The site on this target, a TrpR-like protein of the YerC/YecD family from Eubacteriales, poses a problem of mixed chemistry. Its helices and loops place nonpolar side chains among charged and polar ones, and a binder must cover that surface while compensating for the water it displaces. All structures and outcomes described here come from computation, not experiment.

The target sequence is MTKQPDERKALLFSAVLSLKTPEECENFFCDLCTKTELREMTKRLWAAKLILEGKKYSEIVEETGLSTATITRVNGSLRDGSEGYMTVLSRILKNTEEGK

The starting binder, a nanobody, is QVQLQESGGGTVQPGGSLKLSCSAAPEYADYIKYMGWFRQAPGQEREFVAGITIKRGSTYYADSVKGRFTISRDNAMNAVYLQMNSVKAEDTAVYYCAAIMIDPDSPLGIPRMYWGQGTQVTVSS

Modelled complex:
């Protein structure tokens, strides 16, 4: 089964890499995902952002509605995962002026 | 409090070279997951320049600097360097070091992103 999933992943990644605008992203992901799937993905990425910004778990639950189990999984991926969150978020996160 | 110390900024002629450094205190060496550089020119939003992941050692560059800038890491000194070659006027900006680190005293082991104070690079003829 491993060889067939590798080809399907390659197609998906090529499709994602071809997207040029937020509108293209929205259209593609809205076609690809259910509304629930997309919502959950956006919440997980938002949680990863909040973790890197130093937010408490209670604040992340309040902002995203995710369970603490899910937030713990996101944290685990940031700590010991495939470096995907770190790579992408480090490119797009801006300095927050905490303490100013 | 975790502090990142940037150095190496200054004035450089177009086509010249400059090397930026950023270091964290040595006790944080085993907790650093990622280090990188951002820059902000007057009137612009802060933008990504270069980064390096610790686990895989992968390097990443913004398209505008690819082939001209090189990020490297010195684990013995808990430092990253940005070698800036063939600089252009558009490279003028405040350069910020960033790191994703795990606080060793955190019971949850939560990684957080930390920022340096910034160092000015000015490219002038």
């Amino acid at each position: 089964m491993t060889k067939q999933p590798d080809e399907r992943k390659a197609l998906l990644f090529s499709a994602v890499l071809s997207l040029k605008t937020p509108e293209e992203c929205e259209n593609f992901f809205c076609d690809l995902c259910t509304k629930t799937e997309l919502r959950e993905m956006t919440k997980r990425l938002w949680a990863a952002k909040l973790i890197l910004e130093g937010k408490k778990y209670s604040e992340i639950v309040e902002e995203t509605g995710l369970s603490t189990a899910t937030i713990t999984r996101v944290n685990g991926s940031l700590r010991d995962g495939s470096e995907g969150y770190m790579t992408v978020l480090s490119r797009i996160l801006k300095n927050t002026e905490e303490g100013k | 409090q975790v502090q990142l110390q940037e150095s190496g900024g200054g004035t450089v002629q177009p086509g010249g070279s400059l090397k930026l450094s950023c270091s964290a205190a040595p006790e944080y060496a085993d907790y650093i997951k990622y280090m990188g550089w951002f820059r902000q020119a007057p009137g612009q939003e802060r933008e990504f320049v270069a980064g390096i992941t610790i686990k895989r050692g992968s390097t990443y560059y913004a398209d505008s600097v690819k082939g001209r800038f090189t990020i490297s890491r010195d684990n013995a000194m808990n430092a990253v360097y940005l070698q800036m070659n063939s600089v252009k006027a558009e490279d003028t900006a405040v350069y910020y070091c960033a790191a994703i680190m795990i606080d060793p005293d955190s019971p949850l082991g939560i990684p957080r992103m930390y920022w340096g104070q910034g160092t000015q690079v000015t490219v002038s003829s």

Numbering is sequential along each chain, not by an antibody scheme. Each candidate is compared with the parent sequence, the best design up to that point. Mutated residues always belong to the binder, and the residues they contact to the target.

The first candidate has leucine in place of Lys33 in CDR1 and phenylalanine in place of Tyr60 in CDR2. The lysine touches Met86, hydrogen-bonds to the Arg79 backbone and forms a salt bridge with Asp80; the tyrosine rests on Thr87 and Arg91. The pair is predicted to be beneficial and enters the parent sequence. Both new residues keep the packing contacts, and the binder's Lys55 takes over the salt bridge. Burying fewer polar groups may be the advantage.

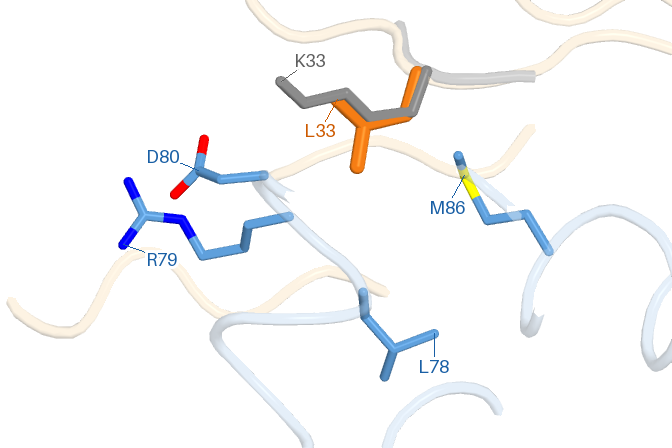
Leucine in place of Lys33, near the target's Arg79, Asp80 and Met86, with old side chains gray, new ones orange and target residues blue. Each close-up shows one of several predicted models, with close polar atoms joined by dashes; the text goes by what most predictions agree on, which may be fewer bonds.

Next come histidine in place of Tyr34, which hydrogen-bonds to Ser90; tyrosine in place of Arg56, which engages Ser82 and Glu83; glutamine in place of Pro111, which lies against Ile51, Leu78 and Arg79; and tyrosine in place of Arg112, which touches Gly54. A large loss is predicted. No reliable complex emerges, so the cause cannot be located.

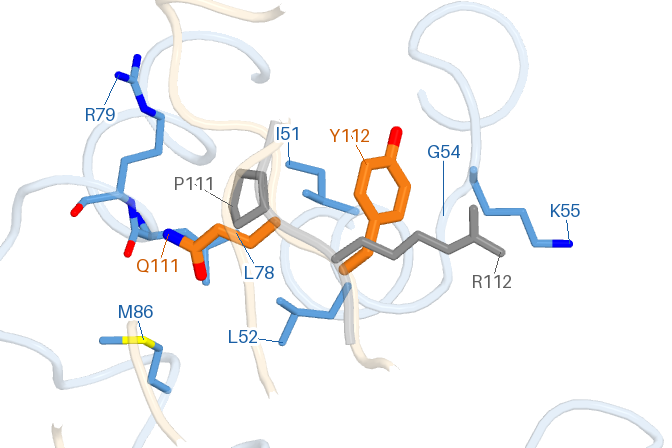
Glutamine in place of Pro111 and tyrosine in place of Arg112, overlaid on the earlier pose near the target's Ile51, Gly54 and Leu78.

Another candidate puts alanine in place of Leu33, on Met86, and arginine in place of Pro111, on Ile51, Leu78 and Arg79. This is computed to be strongly unfavorable, and its placement is uncertain. Lost packing and a charge among nonpolar residues are both plausible causes.

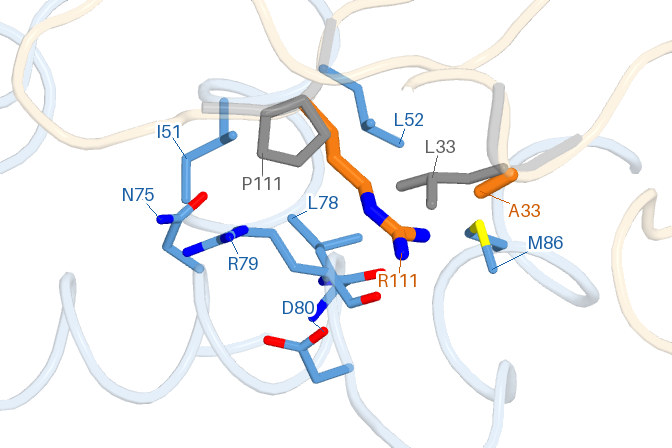
Arginine in place of Pro111 and alanine in place of Leu33, overlaid on the earlier pose near the target's Leu78 and Met86.

Serine in place of Tyr34 alters one CDR1 residue, which packs against and hydrogen-bonds to Ser90. The mutation is predicted to be deleterious. No dependable pose results, but it appears that a hydroxyl on a short side chain cannot replace the ring's bulk.

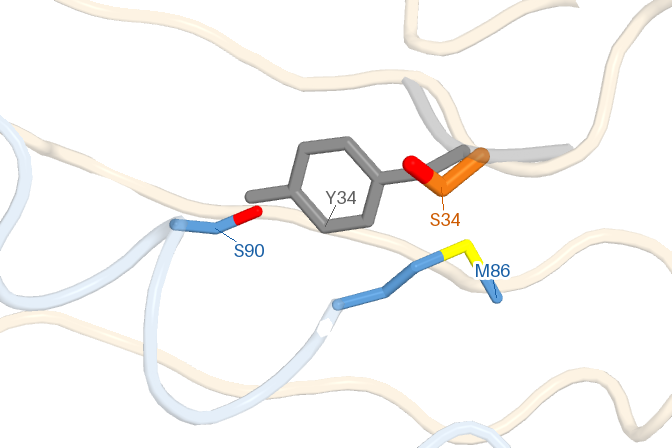
Serine in place of Tyr34, beside the target's Met86 and Ser90.

The following candidate combines isoleucine in place of Leu33, serine in place of Asp103, valine in place of Pro111 and glutamine in place of Met113. Leu33 touches Met86, Asp103 has no lasting partner, Pro111 meets Ile51, Leu78 and Arg79, and Met113 holds Leu52 by packing and a backbone hydrogen bond. The result is a predicted loss, without a trustworthy structure to explain it.

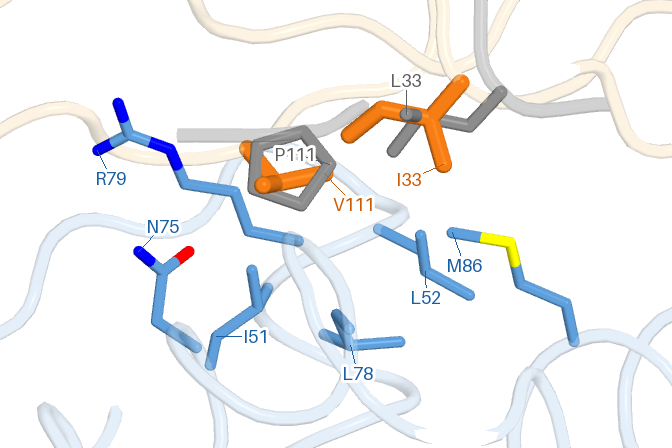
Valine in place of Pro111 and isoleucine in place of Leu33, near the target's Ile51, Leu78 and Met86.

Valine in place of Pro111, the CDR3 residue against Ile51, Leu78 and Arg79, is then tested alone. It is computed to be favorable and is retained. Valine packs against Asn75, Leu78 and Arg79, and its backbone hydrogen-bonds to Asn75. The binder's Gly109 switches its hydrogen bond from Arg79 to Asn75, and the salt bridge to Asp80 disappears. Valine probably helps by supplying the backbone NH that proline lacks while staying compact and nonpolar.

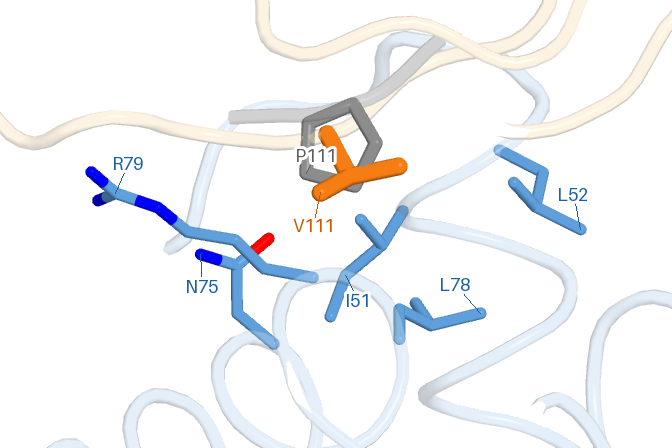
Valine in place of Pro111, among the target's Ile51, Asn75, Leu78 and Arg79.

Isoleucine in place of Met113 changes the CDR3 side chain lying on Leu52. It is predicted to be neutral, and the parent sequence stands. Packing and the backbone hydrogen bond both persist, suggesting that either nonpolar residue serves.

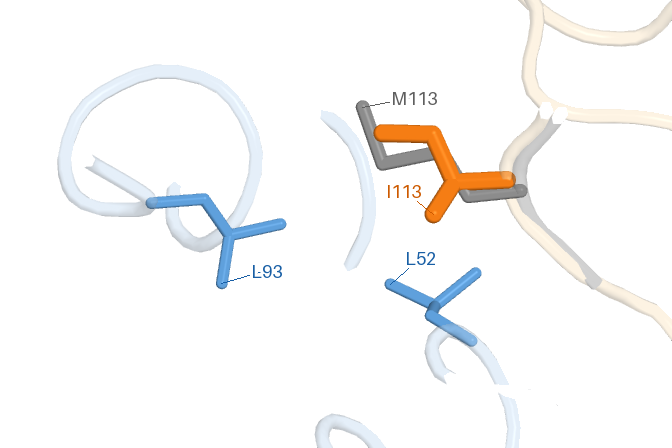
Isoleucine in place of Met113, near the target's Leu52 and Leu93.

A further candidate has tyrosine in place of Leu33, proline in place of Lys55, leucine in place of Arg56 and tryptophan in place of Phe60. Leu33 touches Arg79 and Met86, the two basic residues hydrogen-bond along Gly81 to Glu83, and Phe60 covers Thr87 and Arg91. The set is predicted to be highly deleterious, and no clear pose is found. Proline may disrupt backbone bonding, or the larger rings may crowd the interface.

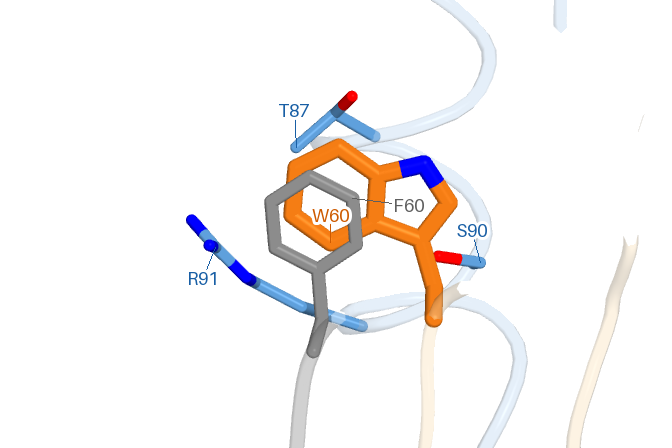
Tryptophan in place of Phe60, by the target's Thr87, Ser90 and Arg91.

Asparagine in place of Thr53 is paired with glutamate in place of Gly109, residues that hydrogen-bond to Glu83 and Asn75, respectively. The predicted loss is large. Without a reliable complex, neither mutation can be singled out.

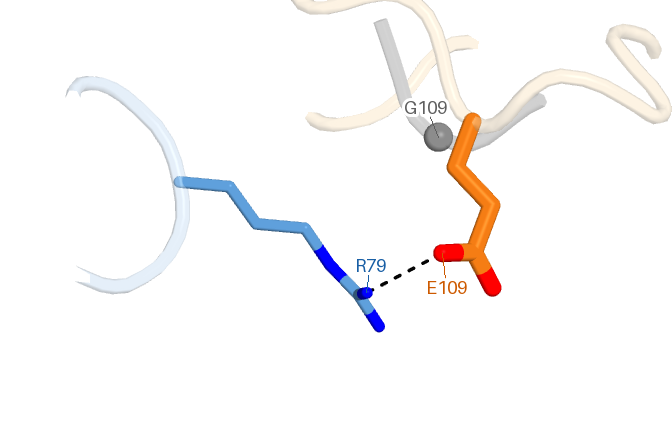
Glutamate in place of Gly109, near the target's Arg79.

The next set is phenylalanine in place of Leu33, asparagine in place of Tyr34, serine in place of Gly109 and isoleucine in place of Val111. The old CDR1 pair touches Arg79, Met86 and Ser90, and the CDR3 pair hydrogen-bonds to Asn75. This is computed to be very unfavorable, with no convincing pose. Asparagine may repeat the shortcoming of serine at position 34, though any of the four could contribute.

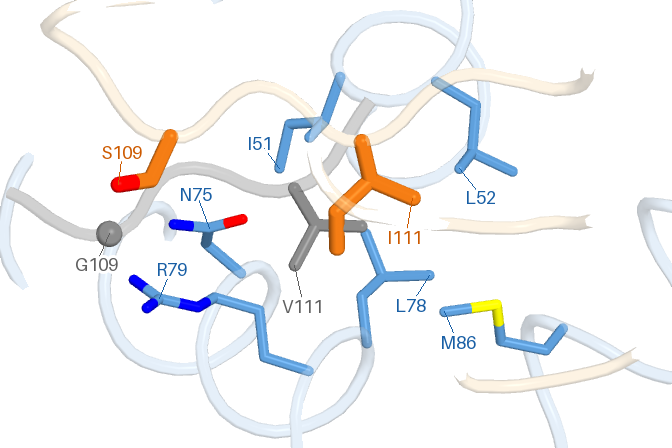
Isoleucine in place of Val111 and serine in place of Gly109, near the target's Asn75, Leu78 and Arg79.

Leucine in place of Tyr34 revisits the partner of Ser90. It brings a predicted gain and joins the parent sequence. Leucine gives up the hydrogen bond and packs against Met86; the binder's Phe60 now reaches Ser90, while its Met113 stops packing against Leu52. Given the result with serine, nonpolar bulk seems to matter more here than a hydroxyl.

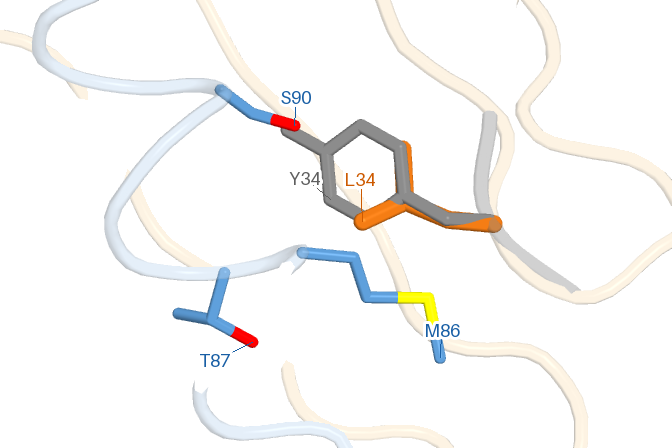
Leucine in place of Tyr34, near the target's Met86, Thr87 and Ser90.

Leucine in place of Thr53, which hydrogen-bonds to Glu83, then accompanies leucine in place of Ile110, which touches Tyr57. Together they are predicted to be deleterious. Leu110 adds Ile51 and Asn75 as partners, but Leu53 only packs against Glu83, and the binder's Lys55 and Arg56 lose hydrogen bonds to Glu83 and Ser82. A loosened CDR2 may outweigh the added packing.

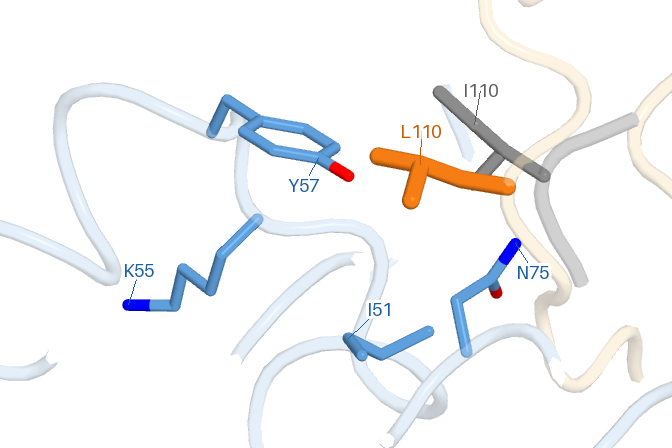
Leucine in place of Ile110, among the target's Ile51, Tyr57 and Asn75.

Leucine in place of Thr53 returns with lysine in place of Ile54, serine in place of Arg56 and isoleucine in place of Met113. Thr53 bonds to Glu83, Ile54 grazes it, Arg56 engages both it and Ser82, and Met113 bonds to the Leu52 backbone. The combination is computed to be favorable, and all four are kept. Leu53 reaches Met86, Lys54 stays peripheral, and Ile113 restores packing on Leu52. Ser56 hydrogen-bonds to Glu83 through side chain and backbone, perhaps replacing the bond that threonine supplied.

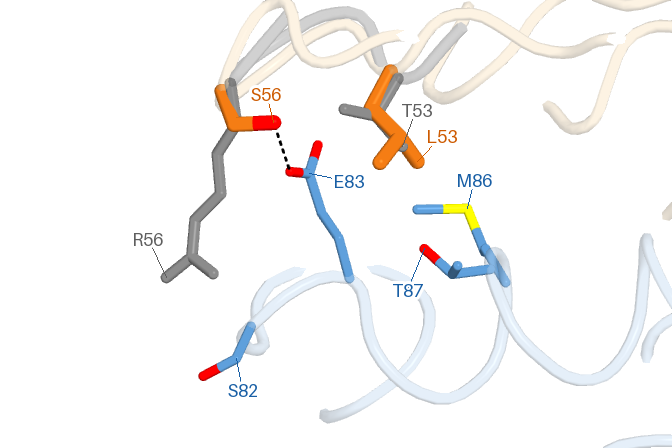
Serine in place of Arg56 and leucine in place of Thr53, near the target's Ser82, Glu83 and Met86.

Another candidate carries isoleucine in place of Leu33, proline in place of Gly109, asparagine in place of Ile110 and glutamine in place of Ile113. The old residues contact, in order, Met86, Asn75 and Arg79, Tyr57, and Leu52. A severe loss is predicted, and the pose is unresolved. Two nonpolar contacts turn polar and a backbone NH is removed, any of which could be costly.

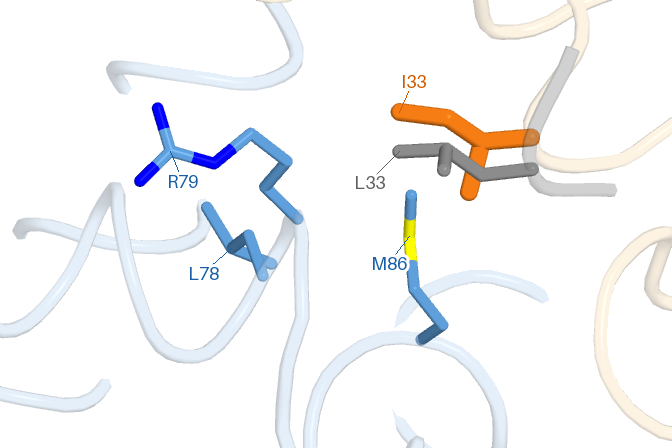
Isoleucine in place of Leu33, near the target's Leu78, Arg79 and Met86.

Phenylalanine in place of Leu34 and leucine in place of Phe60 come with isoleucine in place of Leu108 and asparagine in place of Gly109. Leu34 touches Met86, Phe60 spans Thr87, Ser90 and Arg91, and Gly109 bonds to Asn75 and Arg79, which Leu108 only brushes. The set is predicted to be neutral and is not adopted. Phe34 meets Ser90, Leu60 keeps only Thr87, Ile108 reaches Tyr57, and Asn109 preserves the Asn75 bond. Gains and losses may cancel.

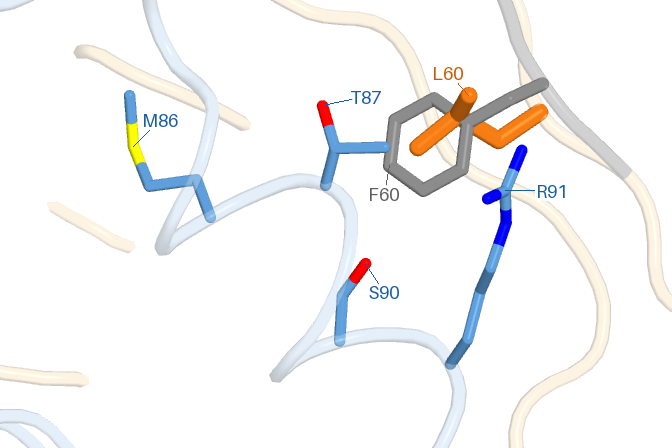
Leucine in place of Phe60, near the target's Thr87, Ser90 and Arg91.

Within CDR3, proline in place of Ile102, aspartate in place of Pro107, serine in place of Leu108 and leucine in place of Ile110 are tested together. Ile102 touches Arg79 and Ile110 touches Tyr57; the others make little or no contact. The candidate is predicted to be beneficial and becomes the parent sequence. Pro102 keeps Arg79, Asp107 has no steady partner, Ser108 meets Tyr57, and Leu110 packs against Ile51, Tyr57 and Asn75. The binder's Arg112 gains hydrogen bonds to the backbone of the target's Ile51 and Lys55. The loop as a whole probably sits better.

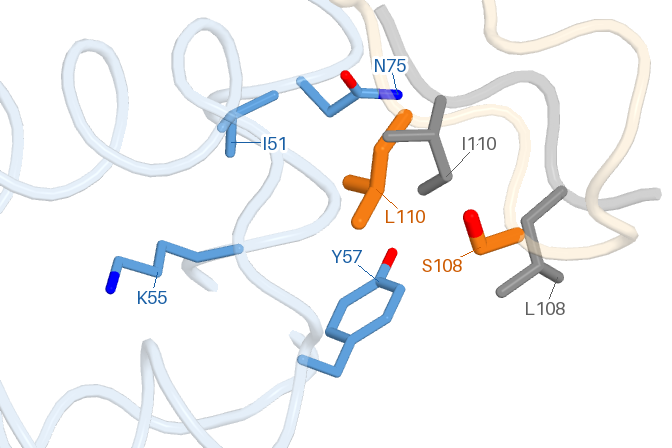
Leucine in place of Ile110 and serine in place of Leu108, near the target's Ile51, Tyr57 and Asn75.

Leucine in place of Gly109, which bonds to Asn75, is combined with leucine in place of Arg112, which bonds to the target backbone at Ile51, Gly54 and Lys55. This is computed to be strongly unfavorable. Leu109 keeps its bond, but Leu112 merely touches Gly54, and framework contacts with Ser90 and Lys94 lapse. Loss of the arginine's hydrogen bonds is a likely cause, though it is not isolated.

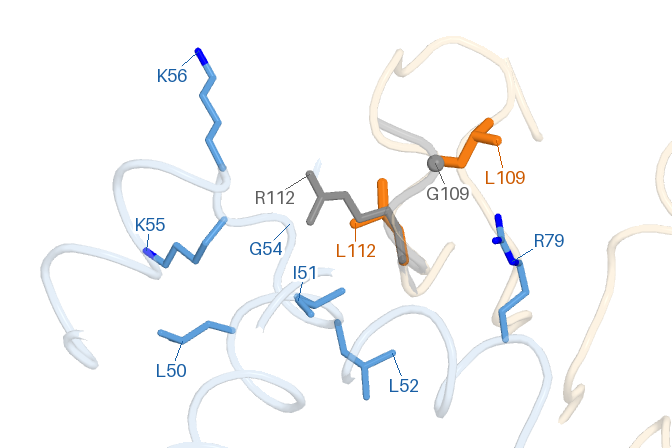
Leucine in place of Arg112 and of Gly109, near the target's Ile51, Gly54, Lys55 and Arg79.

The best design overall is therefore the candidate that introduces Pro102, Asp107, Ser108 and Leu110. It shows a large predicted gain over the start, and its interface is modelled with confidence.

Its sequence is QVQLQESGGGTVQPGGSLKLSCSAAPEYADYILLMGWFRQAPGQEREFVAGILKKSGSTFYADSVKGRFTISRDNAMNAVYLQMNSVKAEDTAVYYCAAIMPDPDSDSGLVRIYWGQGTQVTVSS

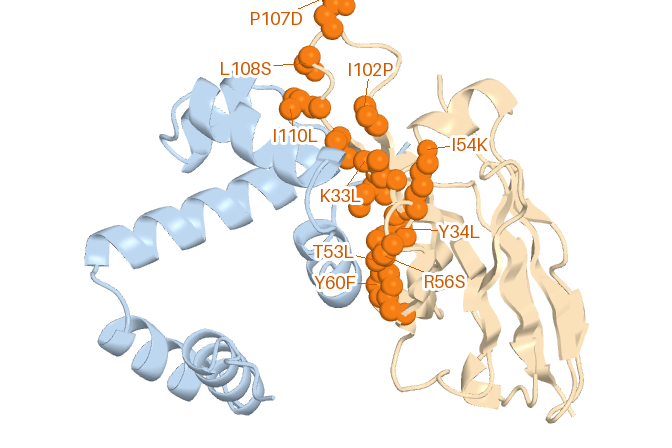
The final complex, with the target pale blue, the binder pale orange and side chains that differ from the start as orange spheres.

For this target, the predictions favor leucines at binder positions 33, 34 and 53 around the target's Met86, and phenylalanine at 60 across its Thr87, Ser90 and Arg91. In CDR3 they favor leucine at 110 against Ile51 and Tyr57, valine at 111 against Leu78, and a nonpolar residue at 113 against Leu52. The preferred polar contacts are backbone bonds from 109 and 111 to Asn75, the binder's Lys55 and Ser56 on the target loop around Glu83, and its Arg112 on the backbone near Gly54. The predictions argue against a small polar residue at 34. Less certainly, since these mutations appear only in groups, they also discourage polar side chains at 110, 111 and 113, proline at 55 or 109, and removal of Arg112.